# Side-chain replacements in a minibinder against Imm1

The starting design was a 68-residue minibinder that laid two helices against the immunity protein Imm1 from Nocardiaceae.

Target sequence: MDRDEYLTTLAAVLDAHTDAAAAKLSAILDALPAEATELCIDVFPDQDGEGTFDVWVRLEGPDYFTLNKHIDAHRHLFGIVYTEDGVEPDVPLMSRNAPFVVEDAVVDAAAAWLTDLWTRVGASRSSVPWLIDGEDGSGTVTPLAFEPTGT

Starting binder: SGMTNKEKIEELERQYDEVRAAKQIAVMLAKEYGDKEADALAKFLQALFKVIDIAIIKTKIAKSDEGR

This is the structural model for those sequences.
């Protein structure tokens, strides 16, 4: 599987989870404390480079833990569960011999998916900017920043 | 095997409370005495909150990989 095939396959898996993630982001925005200054969405690719990852939300602001406790129920936007039959969601897995950097491809696919979520939910409803980034500088298109339109 | 992931999270939450208490002191000293070093310390301790939160997230990710 080359990088373009990997990204296309992963995008289809992420697209199937858009409604669930949009619901979590909507709940976060409904619970957003006034002191929050930014909504940060971090992508945590598996360090073994196999193609599993997690996507978490954190709020930036003066008292970090108090802020993030308001959204604790919704912070985990996407994650992988191991089953007897493989992984759920069924994201494409790569060996360590992949012909591309799997961590970067994962973050770039997640960043594109999160950009769509900004368009669906954030652009009209968020009072704070969104920052999308990969852990430890992973990804080739991150960080991305989206600003509220204001009016 | 040392600490469980739950115990690691509880320890990180305790460390957060210590950082918050230290920041409150630094902010008080900066305001009451015009202490510029205390003001710089308060800003550093604010940045440490992010580091602790990310460590908690990573510990939660490791727990979810195990229990399935």
């Amino acid at each position: 599987m080359d990088r373009d095939e990997y990204l296309t396959t992963l995008a289809a898996v992420l697209d199937a989870h858009t409604d669930a993630a949009a619901a979590k982001l909507s709940a976060i925005l409904d619970a957003l404390p006034a002191e929050a200054t930014e909504l940060c969405i971090d992508v945590f690719p598996d360090q073994d480079g196999e193609g599993t990852f997690d996507v978490w939300v954190r709020l930036e602001g003066p008292d970090y833990f108090t802020l993030n406790k308001h959204i604790d129920a919704h912070r985990h936007l996407f994650g992988i569960v191991y089953t007897e039959d493989g992984v759920e969601p069924d994201v494409p897995l790569m060996s360590r011999n992949a012909p591309f950097v799997v961590e970067d491809a994962v973050v770039d696919a997640a960043a594109a998916w999160l950009t769509d979520l900004w368009t669906r939910v954030g652009a009209s409803r968020s009072s704070v900017p969104w920052l999308i980034d990969g852990e430890d500088g992973s990804g080739t298109v991150t960080p991305l920043a989206f600003e509220p339109t204001g009016t | 095997s040392g600490m469980t992931n739950k115990e690691k999270i509880e320890e990180l939450e305790r460390q957060y409370d210590e950082v918050r208490a230290a920041k409150q002191i630094a902010v008080m000293l900066a305001k009451e005495y015009g202490d510029k070093e205390a003001d710089a310390l308060a800003k550093f301790l604010q940045a440490l909150f992010k580091v602790i939160d990310i460590a908690i997230i990573k510990t939660k990710i490791a727990k979810s990989d195990e229990g399935r």

Helix 1 met the target around Pro62, Asp63 and Phe65. Helix 2 ran from target Tyr64 across a strand surface bearing Phe44 and Trp56, with salt bridges to Arg75 and Glu135. All structures here were modeled, and every binding outcome is a prediction drawn from those models, not a measurement.

## Trial 1: K50E and R68I

Binder Lys50 lay against target Tyr64 and the similarly charged Arg58, while binder Arg68 grazed target Ile80, Val81 and Tyr82. Replacing both was predicted to be harmless, and the starting design remained the current lead. The glutamate paired with target Arg58 but approached Glu60, perhaps trading one repulsion for another. The isoleucine found no lasting contact.

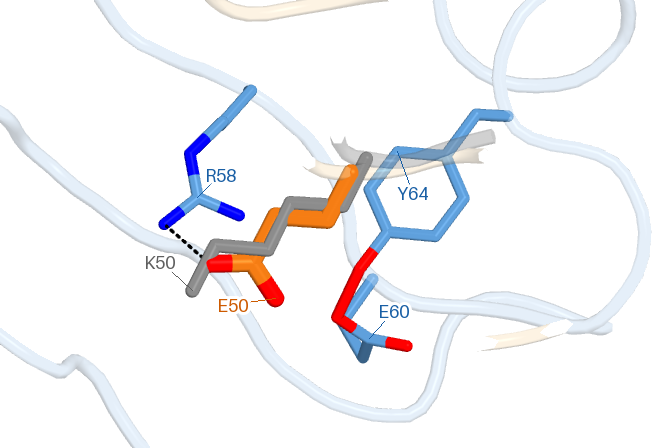
K50E beside target Arg58, Glu60 and Tyr64, with the old side chain gray, the new one orange and target residues blue. Here and below, any dashes link polar atoms that lie close in one sampled model; only those that persist from model to model count as bonds in the text.

## Trial 2: K58L

Binder Lys58, on helix 2, rested on target Phe44 and formed a salt bridge with Glu135. Leucine was expected to hurt greatly, and the variant could not be placed reliably. Lysine offers both a hydrocarbon stem and a charged tip, a combination that probably suited this site.

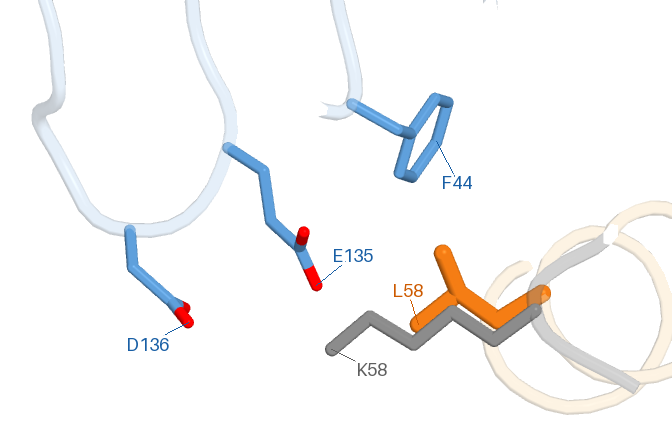
K58L laid onto the earlier pose, near target Phe44, Glu135 and Asp136.

## Trial 3: R20H and D65R

Binder Arg20 paired with target Asp63, whereas binder Asp65, late in helix 2, had no stable partner. These replacements were predicted to boost binding greatly, and both entered the current lead.

Binder Arg65 formed a salt bridge with target Asp54, hydrogen-bonded to the Ile80 backbone and lay against Ile80 and Tyr82. Binder His20 settled on target Phe65, and binder Lys23 took over the bridge to target Asp63, although binder Tyr16 lost its hydrogen bonds. The arginine's new foothold plausibly mattered, but neither replacement was tested alone.

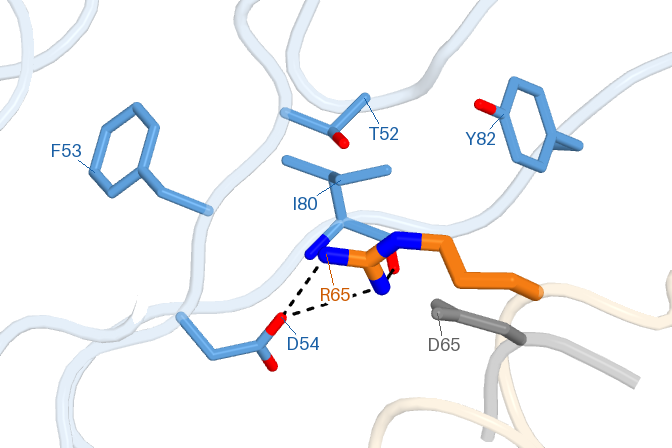
D65R with target Asp54, Ile80 and Tyr82.

## Trial 4: F49Y and D53E

On helix 2, Phe49 touched target Tyr64 and Phe65, while binder Asp53 hydrogen-bonded to target Tyr64 and paired with Arg75. The changes were predicted to diminish binding sharply. Tyrosine kept both ring contacts, and glutamate kept the salt bridge but lost the hydrogen bond. The longer acid may have fitted poorly, though the added hydroxyl could also have contributed.

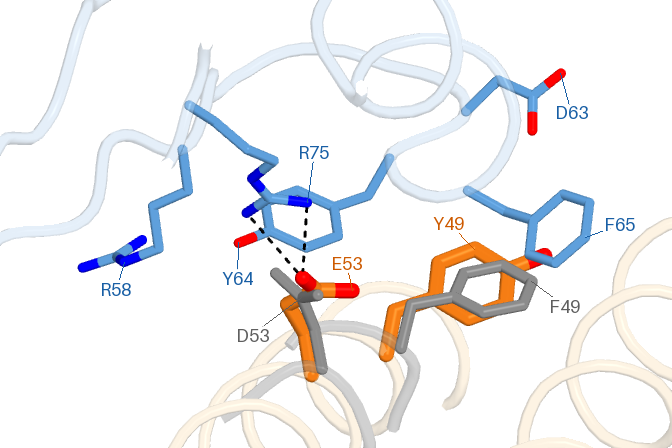
F49Y and D53E near target Tyr64, Phe65 and Arg75.

## Trial 5: K50F and D53N

In the current lead, Lys50 and Asp53 both touched target Tyr64, pairing with target Glu60 and Arg75 respectively. Their neutral replacements were predicted to be very harmful. No dependable binding arrangement emerged, so the loss of charge pairing was only a possible explanation.

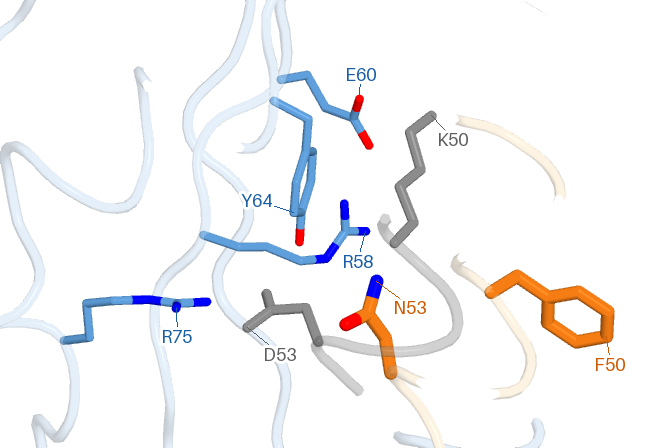
K50F and D53N laid onto the earlier pose, with target Arg58, Glu60, Tyr64 and Arg75.

## Trial 6: H20I and K58R

Binder His20 contacted target Phe65, and binder Lys58 spanned target Phe44 and Glu135. This pair of replacements was expected to hurt badly. Isoleucine still met target Phe65, and arginine reached Phe44, Glu135 and Asp136. Binder Gln46 and Phe49 lost their holds on target Pro62 and Phe65, but the contacts did not readily explain so large a decline.

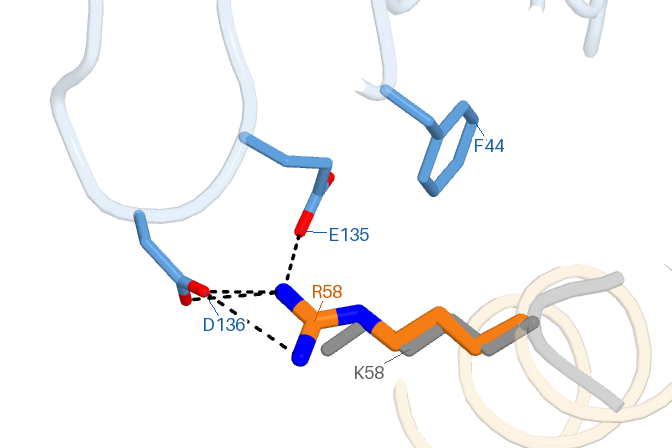
K58R beside target Phe44, Glu135 and Asp136.

## Trial 7: Y16I and Q46I

Binder Tyr16 leaned on target Phe65, while binder Gln46 hydrogen-bonded to the target backbone at Gly61, Pro62 and Tyr64. Isoleucine at both positions was predicted to diminish binding. Binder Ile16 preserved the ring contact, but Ile46 only brushed target Tyr64. A hydrocarbon side chain cannot form hydrogen bonds, which probably explained part of the loss.

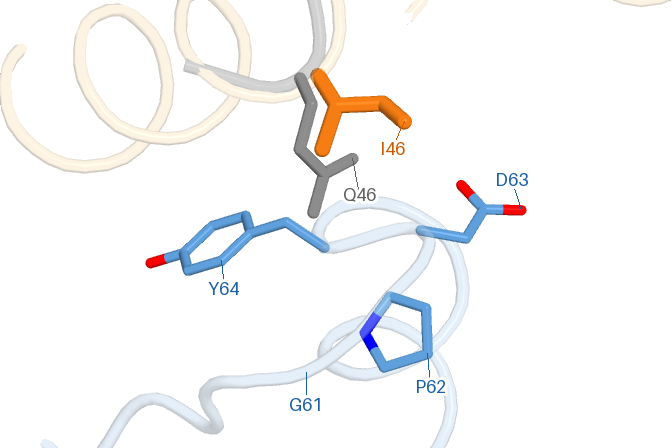
Q46I with target Gly61, Pro62, Asp63 and Tyr64.

## Trial 8: D53E and K60I

Binder Asp53 linked target Tyr64 and Arg75, and binder Lys60 lay on target Trp56. The replacements were predicted to be severely harmful, leaving no trustworthy model of the complex. D53E had now accompanied large losses with different partners, suggesting that side-chain length mattered as well as charge.

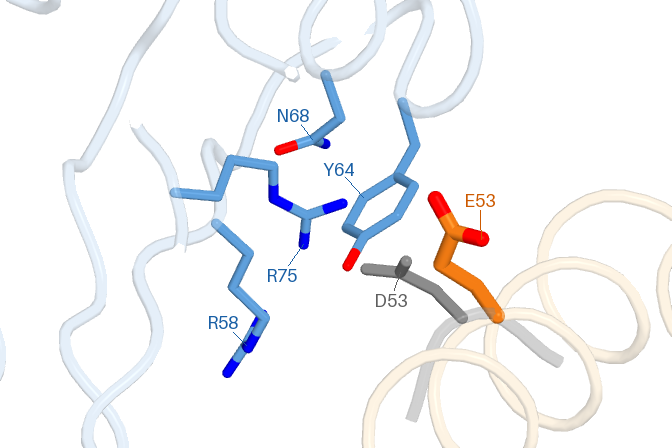
D53E laid onto the earlier pose, near target Arg58, Tyr64, Asn68 and Arg75.

## Trial 9: Q46N

This replacement shortened binder Gln46, whose amide engaged the target backbone at Gly61, Pro62 and Tyr64. It was expected to help and joined the current lead. Asparagine retained those hydrogen bonds while its packing shifted from target Tyr64 to Pro62. The shorter amide presumably fitted the loop more comfortably, even though binder Lys60 lost touch with target Trp56.

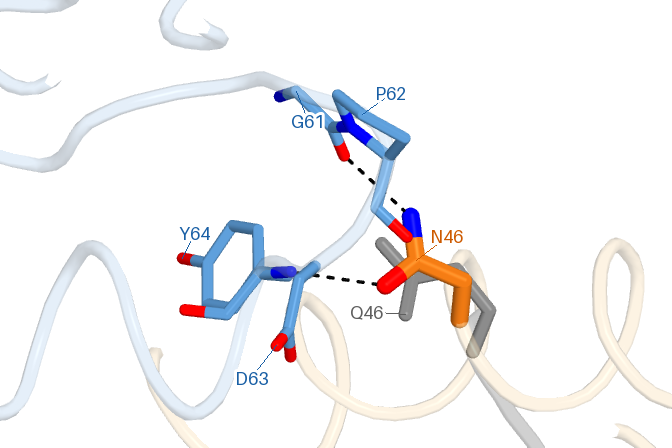
Q46N beside target Gly61, Pro62, Asp63 and Tyr64.

## Trial 10: Y16W and R65V

Binder Tyr16 touched target Phe65, and binder Arg65 engaged target Asp54, Ile80 and Tyr82. Together, the replacements were predicted to be harmful. Tryptophan added contact with target Tyr64, but valine reached only Tyr82. Losing arginine's salt bridge and backbone hydrogen bond likely outweighed any extra packing.

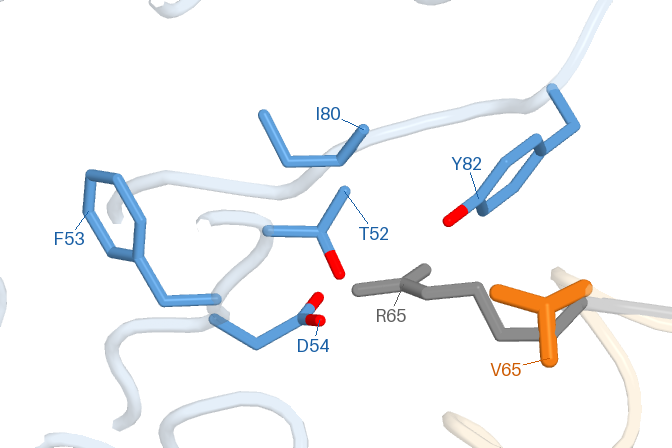
R65V near target Asp54, Ile80 and Tyr82.

## Trial 11: K23F and I54T

Binder Lys23 bonded to the backbone of target Pro62 and paired with Asp63, while binder Ile54 skimmed target Phe44, Arg58 and Glu135. The pair was predicted to boost binding, and both replacements were carried forward. Phenylalanine lay against target Asp63 without lysine's polar bonds, and threonine made only glancing contact. These contacts offered no clear reason for the gain.

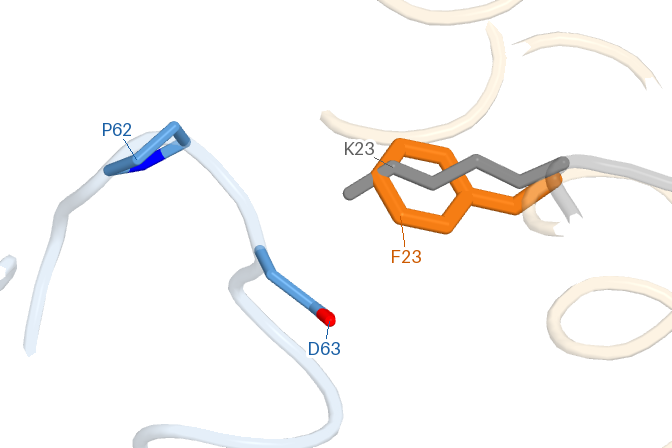
K23F with target Pro62 and Asp63.

## Trial 12: F49M

Binder Phe49 sat against the rings of target Tyr64 and Phe65. Methionine was expected to make little difference, so the current lead stood. It touched the same rings, suggesting that this position did not require an aromatic side chain.

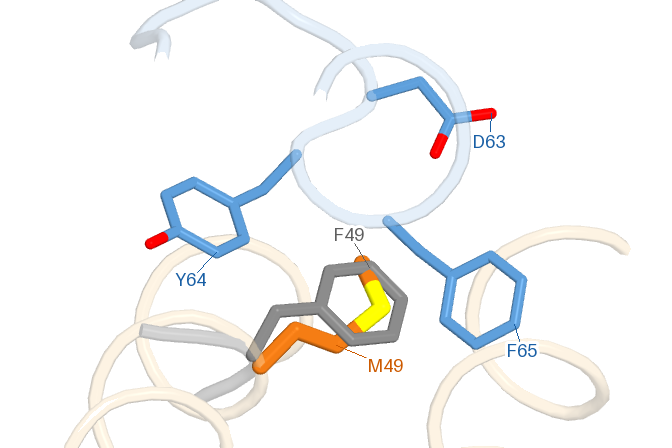
F49M beside target Asp63, Tyr64 and Phe65.

## Trial 13: Y16W and N46M

Binder Tyr16 met target Phe65, and binder Asn46 now hydrogen-bonded to the backbone of target Gly61 and Tyr64. Replacing them was expected to hurt. Tryptophan again reached target Tyr64, while methionine covered Pro62, Asp63 and Tyr64 without the hydrogen bonds. The missing amide was a likely cause, although tryptophan's effect was not isolated.

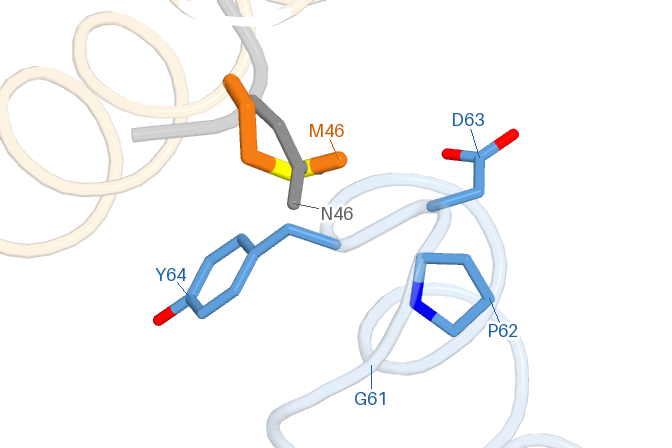
N46M near target Gly61, Pro62, Asp63 and Tyr64.

## Trial 14: I57F and S64Y

Binder Ile57 nestled against target Phe44 and Trp56, and binder Ser64 scarcely reached target Ile80. The larger residues were predicted to diminish binding. Phenylalanine added target Asp54 and His76 to its contacts, and tyrosine met Val81. However, binder Lys58, Ile61 and Arg65 each lost an interaction, so the added bulk may have displaced useful neighbors.

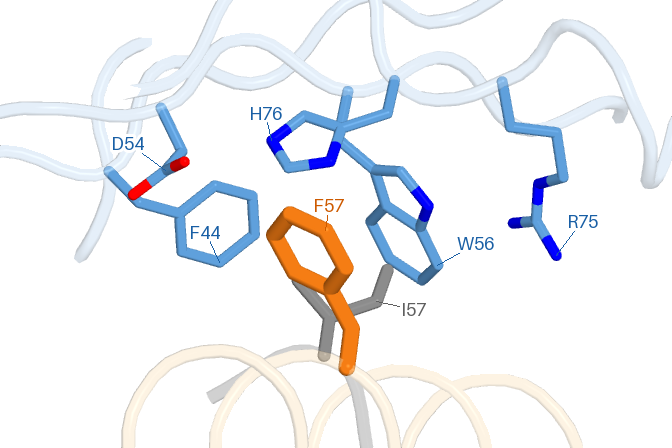
I57F with target Phe44, Asp54, Trp56 and His76.

## Trial 15: T54K

Binder Thr54 lay at the fringe of target Phe44 and Glu135. Lysine was predicted to be harmless but no improvement, and it was not kept. It formed a salt bridge with target Glu135, perhaps adding little because binder Lys58 already served that carboxylate.

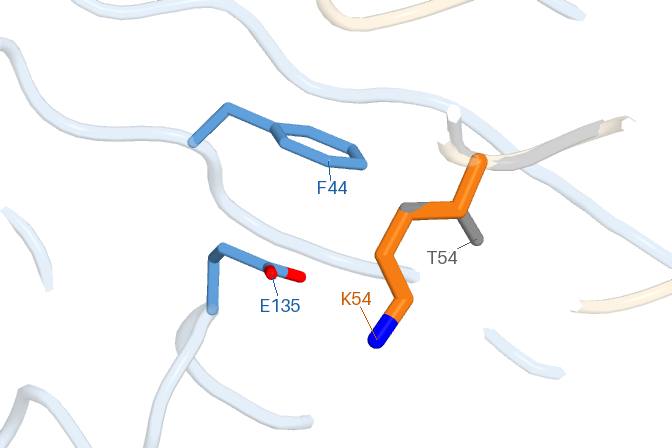
T54K beside target Phe44 and Glu135.

## Trial 16: H20D and F49A

Binder His20 and Phe49 both contacted target Phe65, with the latter also touching target Tyr64. The smaller residues were expected neither to help nor to hurt, leaving the current lead unchanged. Both kept those partners, and binder Val19 and Phe23 also closed onto target Phe65, possibly compensating for the lost bulk.

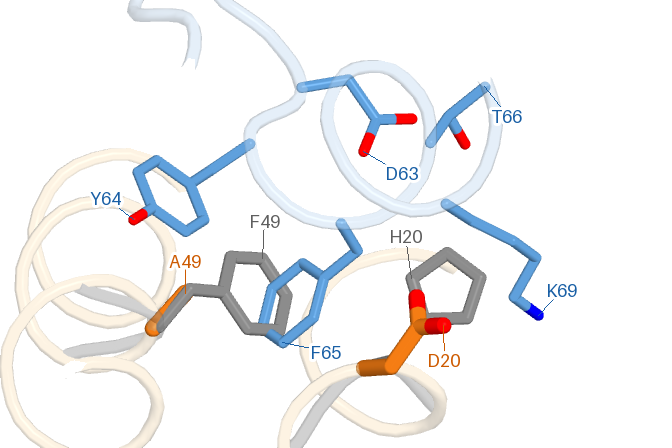
H20D and F49A near target Asp63, Tyr64 and Phe65.

## Trial 17: F23A and I61R

Binder Phe23 rested on target Asp63, and binder Ile61 on target Phe44 and Asp54. The combination was predicted to be harmful. Alanine had no persistent contact. The new arginine paired with target Asp54, while binder Arg65 gave up that bridge and its hydrogen bond to target Ile80, turning to Asp46 and Asp48. Competition between the arginines, the missing phenylalanine, or both could have been responsible.

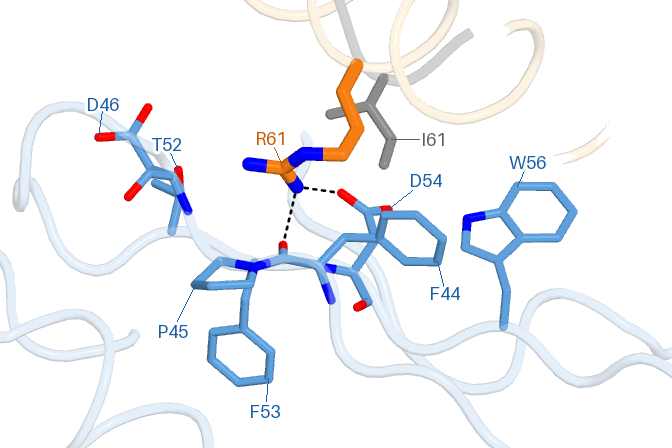
I61R with target Phe44, Asp46, Phe53 and Asp54.

## The final design and what Imm1 wants

The best design carried R20H, K23F, Q46N, I54T and D65R. It was predicted to bind far better than the start, with a confidently modeled interface.

Final binder: SGMTNKEKIEELERQYDEVHAAFQIAVMLAKEYGDKEADALAKFLNALFKVIDTAIIKTKIAKSREGR

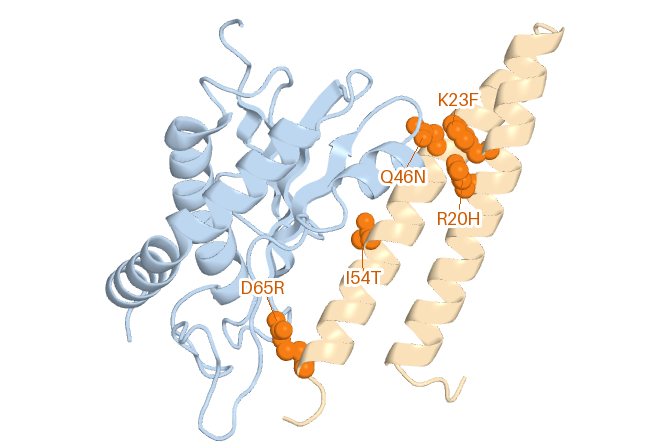
The final complex, with the target pale blue, the binder pale orange and side chains that differ from the start as orange spheres.

The predictions favored well-fitted polar groups along binder helix 2: asparagine at 46 for the target backbone near Gly61, aspartate at 53 for target Tyr64 and Arg75, lysine at 58 for target Phe44 and Glu135, and arginine at 65 for target Asp54, Ile80 and Tyr82. Among these, isoleucines at binder positions 57 and 61 covered the strand surface around target Phe44. Binder Tyr16, His20 and Phe49 surrounded target Phe65, with positions 20 and 49 tolerating some variety.

The predictions disfavored leucine at binder position 58. Paired replacements also argued, less directly, against hydrophobic residues at 46 or 65, a longer or neutral residue at 53, extra bulk at 57, and arginine at 58 or 61. Preserving the length and chemistry of these side chains generally appeared more valuable than adding contacts.